# Shaping a nanobody against a fungal acylphosphatase

The target is an acylphosphatase from the Dothideomycetes fungi, or possibly one domain of it. The site is a helix with acidic and histidine side chains, flanked by a loop and a strand. All structures and binding outcomes here are computed predictions, not laboratory measurements.

Target sequence: MTSKRISYTVKGEVQGVSFRYYTCKEARKVGVTGFVTNASDGTVQGEAQGDENAIEDFLHYLHKGPSAASVTGVEQSDMATKADENGFSQK

Starting nanobody: QVQLVESGGGLVQAGGSLRLSCAASGITISDYLMAWYRQDPGKQRALVARIRSNGDTYYDDSVKGRFTISRDNAKNTVHLQMNSLKPEDTAVYYCNAWNSRLSLFYWGQGTQVTVSS

Co-folded model of the target and the binder:
């Protein structure tokens, strides 16, 4: 089992819809660590780390978003893993 | 034009079984993660099960051991076998298709499942 870490950007009508709250809930459920934040350009951004299936499940959720959101795209990039990270936070 | 068309919903007694089908057109599901979601009135759509393009599955804890997701790439269909149904399983069930590489994400129209006590 090999951990991977990604950075991600969620585009669409995604701020002001509790996106960060539900993203943290989903991250904990699927077993990824990292964070989620609102960016000044109107996107939701963050980083997530976990095994391949957990990251895929997390990304699948991001494309859905909470019911009030309208996600039009999710971009991702691989990045270096971090040691000793626990939990998933809003920033 | 992409379409996901669910069928197989209906009314069933608690303890019974239903098999949902999702027929896809406009995409080749072998390249997609396929999923079933369900939604109670006034609530968020909740994940029921995922099946990855490689066949790996994931189930919500509330349905483990009772529901089985499967795919038939040759027929371009996905199924949800629902056994030991409970009134709590009453919901609209939606088929979902996702290709992460292309950022393609599609929903079906939903099929109602009603489980009577």
């Amino acid at each position: 089992m090999t951990s991977k870490r990604i950075s991600y950007t969620v585009k669409g009508e995604v701020q002001g819809v509790s996106f960060r709250y539900y993203t943290c809930k989903e991250a904990r459920k699927v077993g990824v660590t990292g964070f989620v934040t609102n960016a000044s350009d109107g996107t939701v951004q963050g980083e997530a780390q976990g095994d391949e299936n957990a990251i895929e499940d997390f990304l699948h959720y991001l494309h859905k978003g909470p019911s009030a959101a309208s996600v039009t795209g999710v971009e991702q990039s691989d990045m270096a893993t971090k040691a000793d990270e626990n939990g998933f936070s809003q920033k | 034009q992409v379409q996901l068309v669910e069928s197989g919903g209906g009314l069933v007694q608690a303890g019974g079984s239903l098999r949902l089908s999702c027929a896809a057109s406009g995409i080749t599901i072998s390249d997609y993660l396929m999923a079933w979601y369900r939604q109670d009135p006034g609530k968020q759509r909740a994940l029921v099960a995922r099946i990855r393009s490689n066949g790996d599955t994931y189930y919500d804890d509330s349905v483990k051991g009772r529901f089985t997701i499967s795919r038939d790439n040759a027929k371009n269909t996905v199924h949800l076998q629902m056994n030991s149904l409970k009134p709590e399983d009453t919901a609209v069930y939606y088929c979902n298709a996702w290709n992460s590489r292309l950022s393609l994400f599609y929903w079906g129209q939903g099929t109602q499942v009603t489980v009577s006590s």

Numbering runs sequentially along each chain, without an antibody scheme. Each variant is built on and compared with the best design so far, the incumbent. The CDRs are the nanobody's variable loops.

## 1. A35Y+D56S

Binder A35 in CDR1 grazes target H60, and binder D56 in CDR2 grazes target N53. This variant's predicted engagement with the target fades, so the incumbent stays. Y35 packs against target H60, but binder L33 loses that contact and binder R50 loses its salt bridge to target E26. The tyrosine may crowd its neighbours, though either change could be responsible.

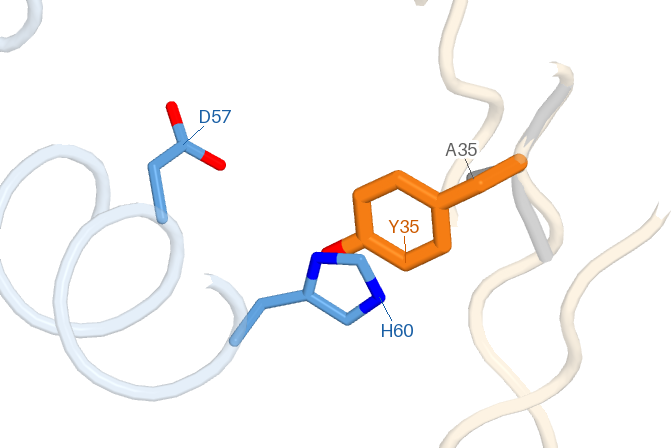
A35Y near target D57 and H60, with the old side chain gray, the new one orange and target residues blue. These views use one predicted model apiece and draw its polar contacts as dashes; the description keeps to bonds found in a majority of the models.

## 2. L33E+R50K

Binder L33 rests against target E56 and H60, while binder R50 bridges to target E26 and D57 and hydrogen-bonds to H60. The prediction flags a large affinity loss. No reliable pose emerges. Glutamate may repel target E56, and lysine may not reproduce arginine's hydrogen bonds.

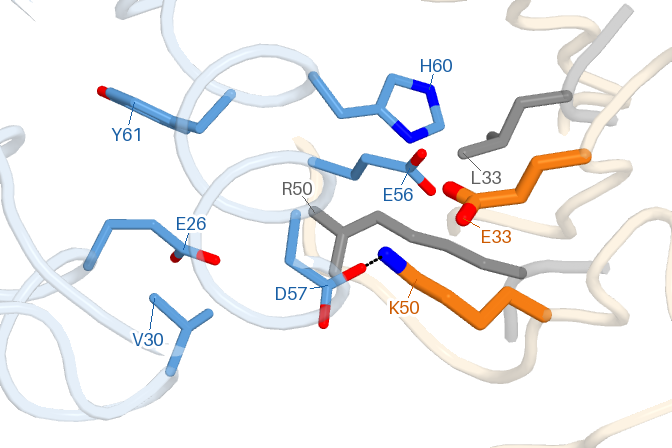
L33E+R50K among target E26, E56, D57 and H60.

## 3. L33F

Binder L33, lying against target E56 and H60, now changes alone. The predicted affinity trails the incumbent's. Phenylalanine keeps both partners, but binder R50 loses contacts with target E26 and D57, suggesting that the larger ring displaces it.

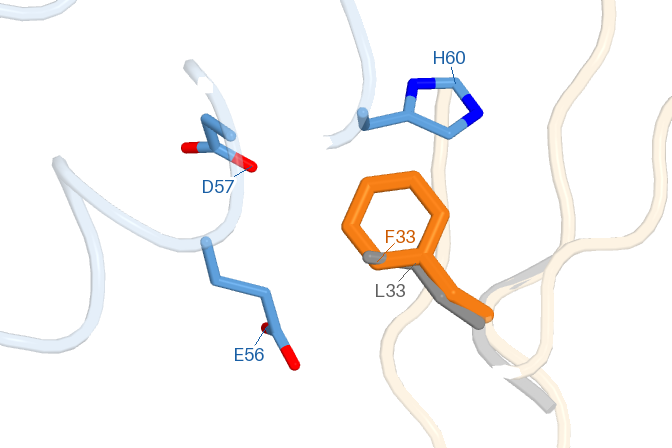
L33F beside target E56, D57 and H60.

## 4. Y58E

Binder Y58 in CDR2 only brushes target K29 and D57. Y58E probably makes little difference to predicted binding, and is not kept. The glutamate sits near the like charge of target D57, while binder S100 gains a hydrogen bond to target Q76. Small gains and costs may cancel.

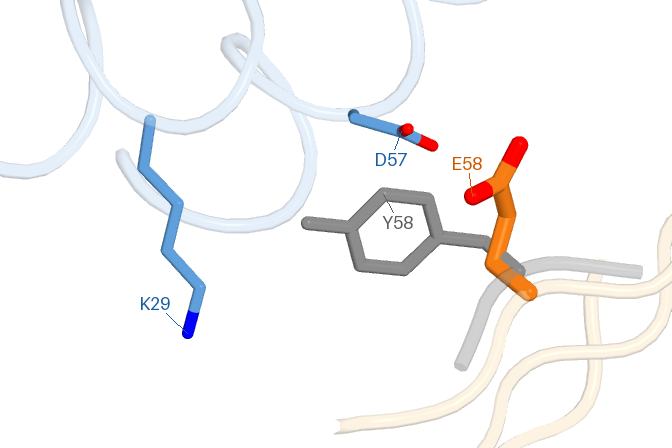
Y58E beside target K29 and D57.

## 5. W98S

Binder W98 in CDR3 covers target E56, L59, H60 and H63, and hydrogen-bonds to H63. Summed up briefly, the prediction is much worse. The nanobody can no longer be placed with confidence, probably because serine is too small to cover this face of the helix.

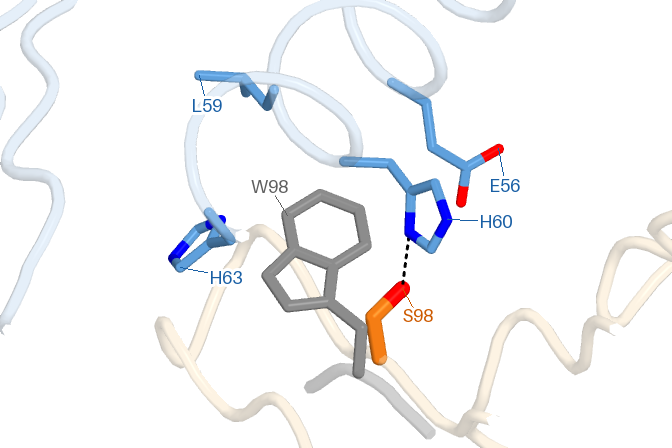
W98S facing target E56, L59, H60 and H63.

## 6. A35H+N96R

Binder A35 lightly touches target H60, to which binder N96 in CDR3 hydrogen-bonds. Set against the incumbent, this pair is predicted to underperform badly. There is no dependable pose to inspect, but two larger side chains may overfill the space around that histidine.

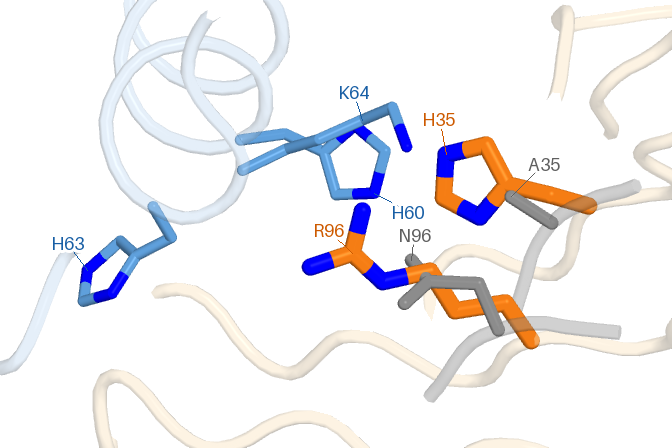
A35H+N96R near target H60, H63 and K64.

## 7. R52I

Binder R52 in CDR2 hydrogen-bonds to target N53 and forms salt bridges with target E56 and D57. The variant's modelled engagement fades sharply. Its placement becomes uncertain, plausibly because isoleucine offers this acidic patch neither charge nor side-chain hydrogen bonds.

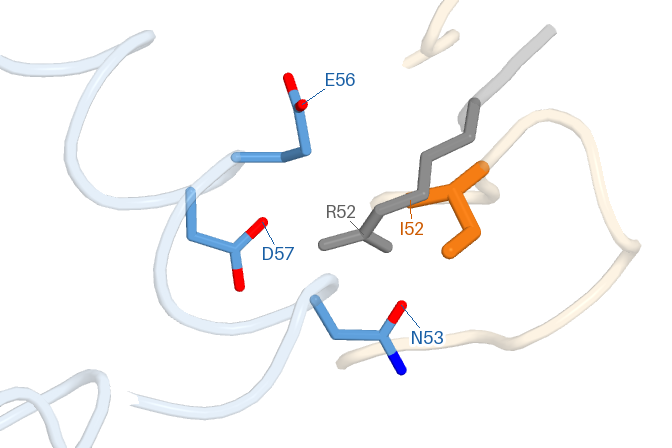
R52I facing target N53, E56 and D57.

## 8. D56W

Binder D56 makes only glancing contact with target N53. D56W is flagged for a predicted affinity loss. Tryptophan hardly touches that asparagine either, and binder R52 stops packing against target E56. The added bulk may disturb the arginine while contributing little itself.

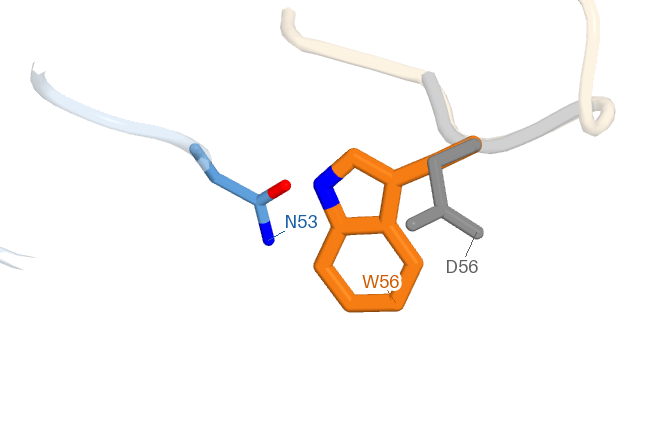
D56W beside target N53.

## 9. Y58G

Binder Y58, just within reach of target K29 and D57, loses its side chain. The predicted affinity exceeds the incumbent's, and Y58G is carried forward. Glycine makes no lasting contact. Binder S103 gains a hydrogen bond to target H63, while binder R50 sheds some contacts with target E26 and D57. Removing the side chain may let the nanobody settle differently, but the contacts do not clearly explain the gain.

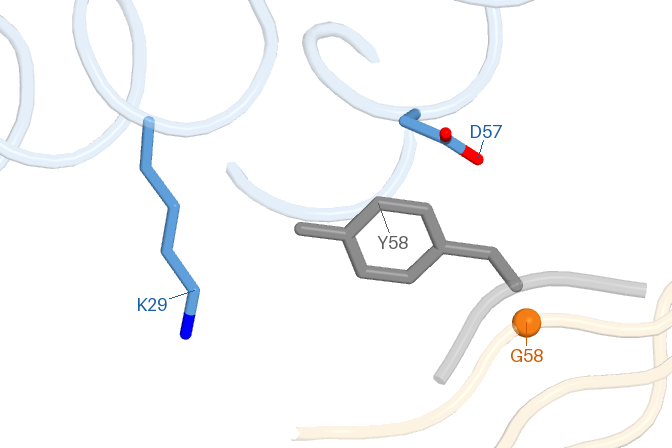
Y58G beside target K29 and D57.

## 10. R52Y+S103I

Binder R52 pairs with target E56 and D57, and binder S103 in CDR3 hydrogen-bonds to target H63. Together, the changes are expected to impair binding severely. No trustworthy pose results. Losing the positive charge is a likely cause, as with R52I, though S103I may contribute.

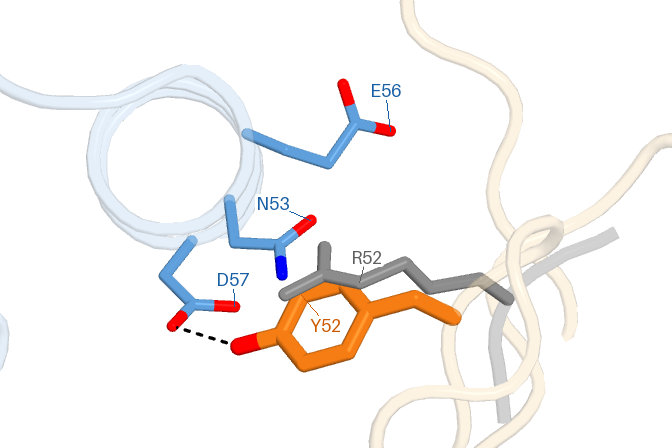
R52Y facing target N53, E56 and D57.

## 11. S100P

Binder S100 in CDR3 skims target L59 and Q76. In a word, the prediction is neutral, so the incumbent stays. Proline brushes target E56 instead, and binder S103 loses its bond to target H63. The serine side chain seems to contribute little at position 100.

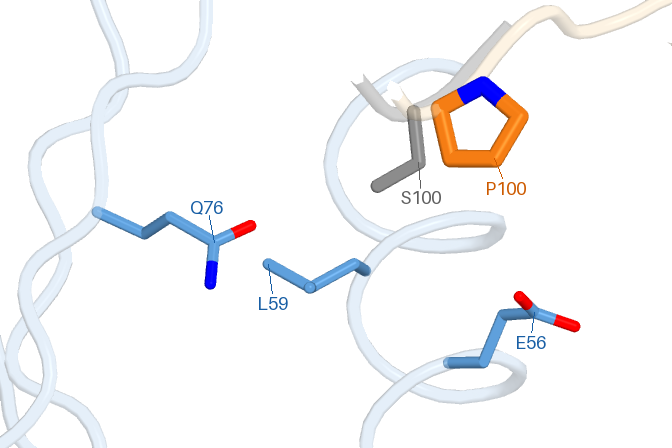
S100P near target E56, L59 and Q76.

## 12. F105I

Binder F105 in CDR3 lies against target H60, H63 and K64. In predicted standing, F105I roughly matches the incumbent and is not adopted. Isoleucine retains target H63 and K64, and binder W107 gains contact with that lysine. Another sizeable hydrophobic side chain apparently suffices.

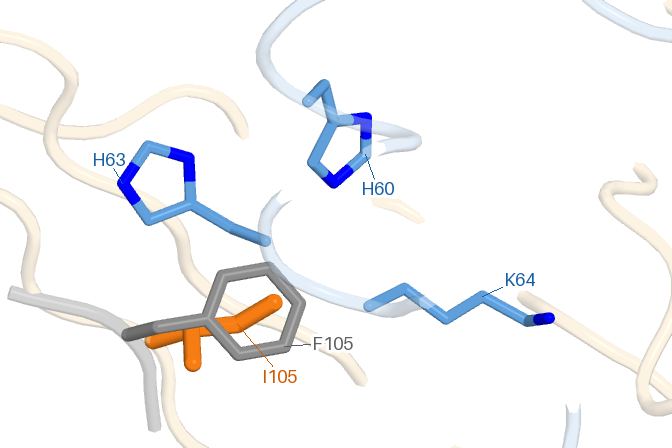
F105I against target H60, H63 and K64.

## 13. S103V+F105H

Binder S103 hydrogen-bonds to target H63, while binder F105 covers target H60, H63 and K64. Predicted engagement falls steeply. Valine scarcely reaches target H63, although histidine keeps the packing and adds hydrogen bonds to the target backbone. Losing the serine's bond or burying a more polar ring could be costly, but the pair does not separate these effects.

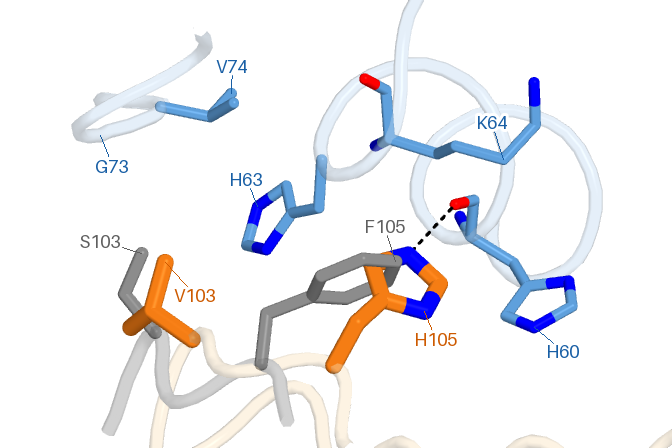
S103V+F105H near target H60, H63, K64 and V74.

## 14. W98F+S103N

Binder W98 spans target E56, L59, H60 and H63, and both it and binder S103 hydrogen-bond to target H63. The prediction flags an affinity gain, making this the incumbent. F98 keeps the packing without the hydrogen bond. N103 bonds to target Q76 and the V74 backbone, and binder S100's backbone also reaches target Q76. The smaller ring, the new strand contacts or both may help.

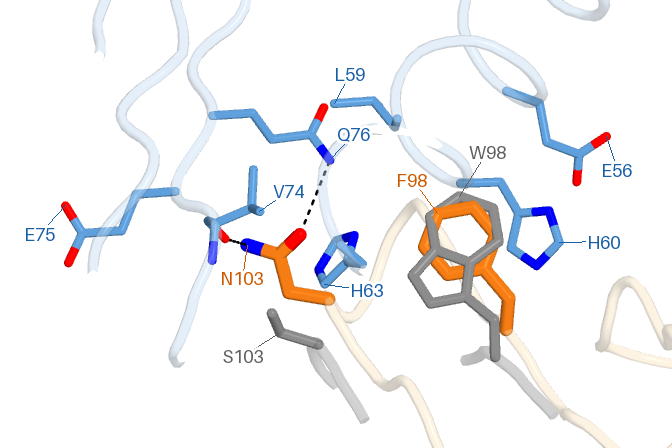
W98F+S103N near target L59, H60, H63, V74 and Q76.

## 15. F105D

Binder F105 still rests on target H60, H63 and K64. The computed affinity with F105D falls below the incumbent's. Aspartate only grazes target H63. Despite the nearby lysine, a short, charged side chain seems unable to replace hydrophobic packing.

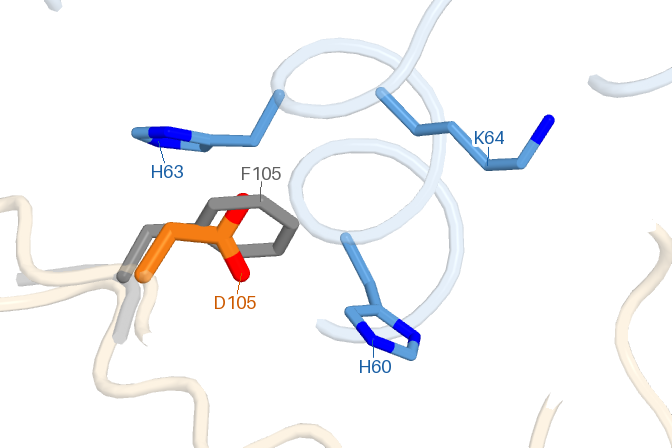
F105D beside target H60, H63 and K64.

## 16. F98T

Binder F98 covers target E56, L59, H60 and H63. F98T is predicted to impair binding greatly. Threonine contacts only target H60, hydrogen-bonding to it, while binder N96 and F105 lose their contacts with that histidine. As with serine, the likely problem is losing a broad aromatic surface.

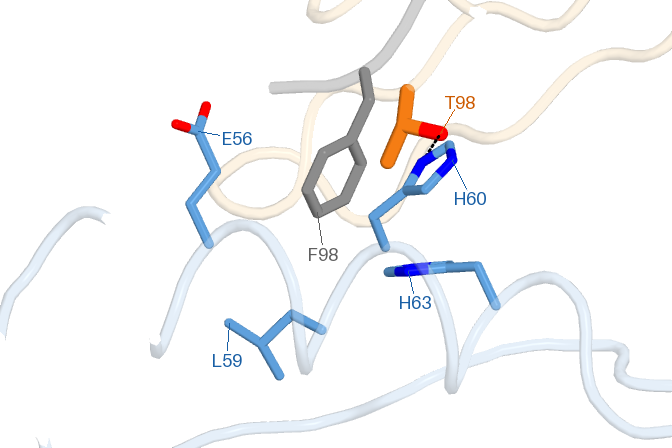
F98T facing target E56, L59, H60 and H63.

## 17. S100A

Binder S100 hydrogen-bonds through its backbone to target Q76. The one-word forecast is neutral, and serine stays. Alanine makes the same bond, which probably explains why the hydroxyl is dispensable.

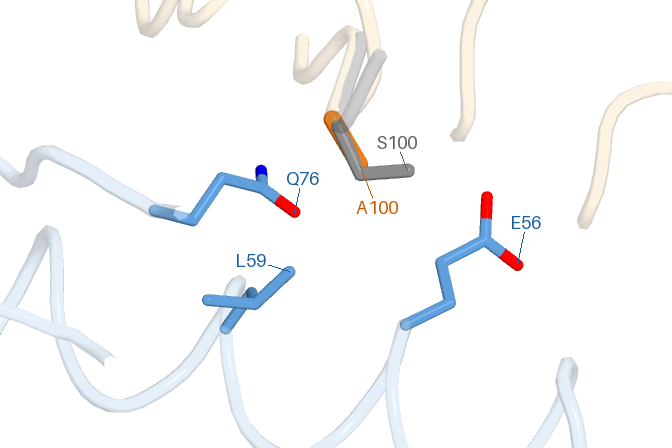
S100A near target E56, L59 and Q76.

## 18. N103S

Binder N103, which bonds to target Q76 and the V74 backbone, reverts to serine. This variant is predicted to outperform the incumbent and replaces it. Serine keeps only the bond to target V74, so the contacts do not explain the gain. The design now differs from variant 9 by W98F alone, which points to that change as the useful half of variant 14.

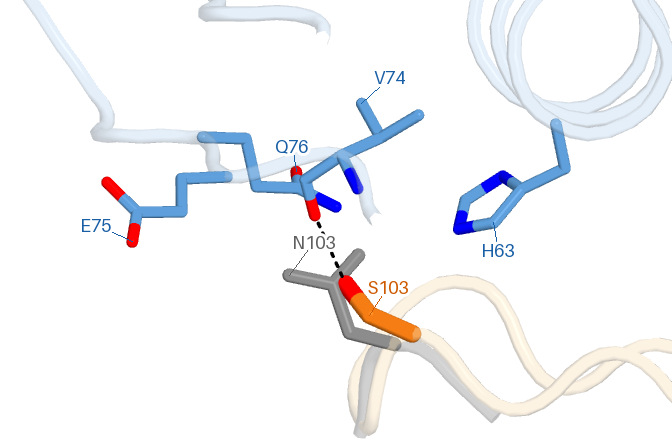
N103S near target H63, V74, E75 and Q76.

## What this target wants

The best design is variant 18, carrying Y58G+W98F, and its predicted binding is far better than the starting nanobody's.

Final sequence: QVQLVESGGGLVQAGGSLRLSCAASGITISDYLMAWYRQDPGKQRALVARIRSNGDTGYDDSVKGRFTISRDNAKNTVHLQMNSLKPEDTAVYYCNAFNSRLSLFYWGQGTQVTVSS

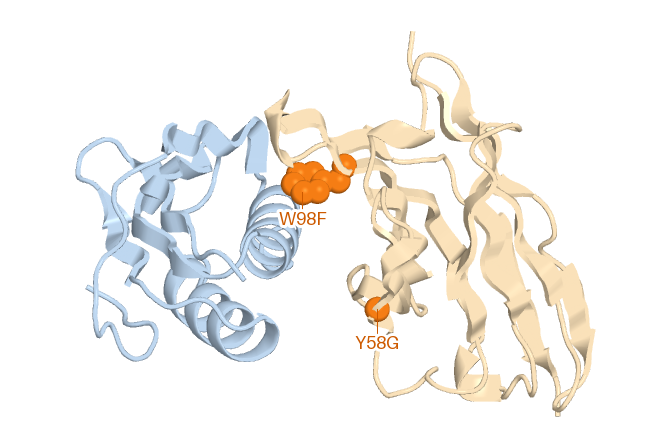
The final complex, with the target pale blue, the binder pale orange and the Y58G and W98F changes as orange spheres.

The predictions favor hydrophobic cover over target L59, H60, H63 and K64. Binder position 98 does best with an aromatic ring, phenylalanine ahead of tryptophan, and position 105 accepts phenylalanine or isoleucine. Binder L33, Y37 and N96 complete the surroundings of target H60.

At the acidic patch, they favor keeping binder R52 against target E56 and D57. Binder R50 also pairs with target D57, though it is never changed alone. Along the edges, binder Q44 meets target S67, binder S103 bonds to the target V74 backbone, and the tolerant binder position 100 reaches target Q76 through its own backbone. Serine is preferred to asparagine at binder position 103, and glycine to tyrosine at 58.

In the binder, the predictions discourage small polar residues at 98, aspartate at 105, loss of the charge at 52 and extra bulk at 33 or 56. Enlarging 35 and 96 also looks unfavorable, although that evidence comes only from paired changes.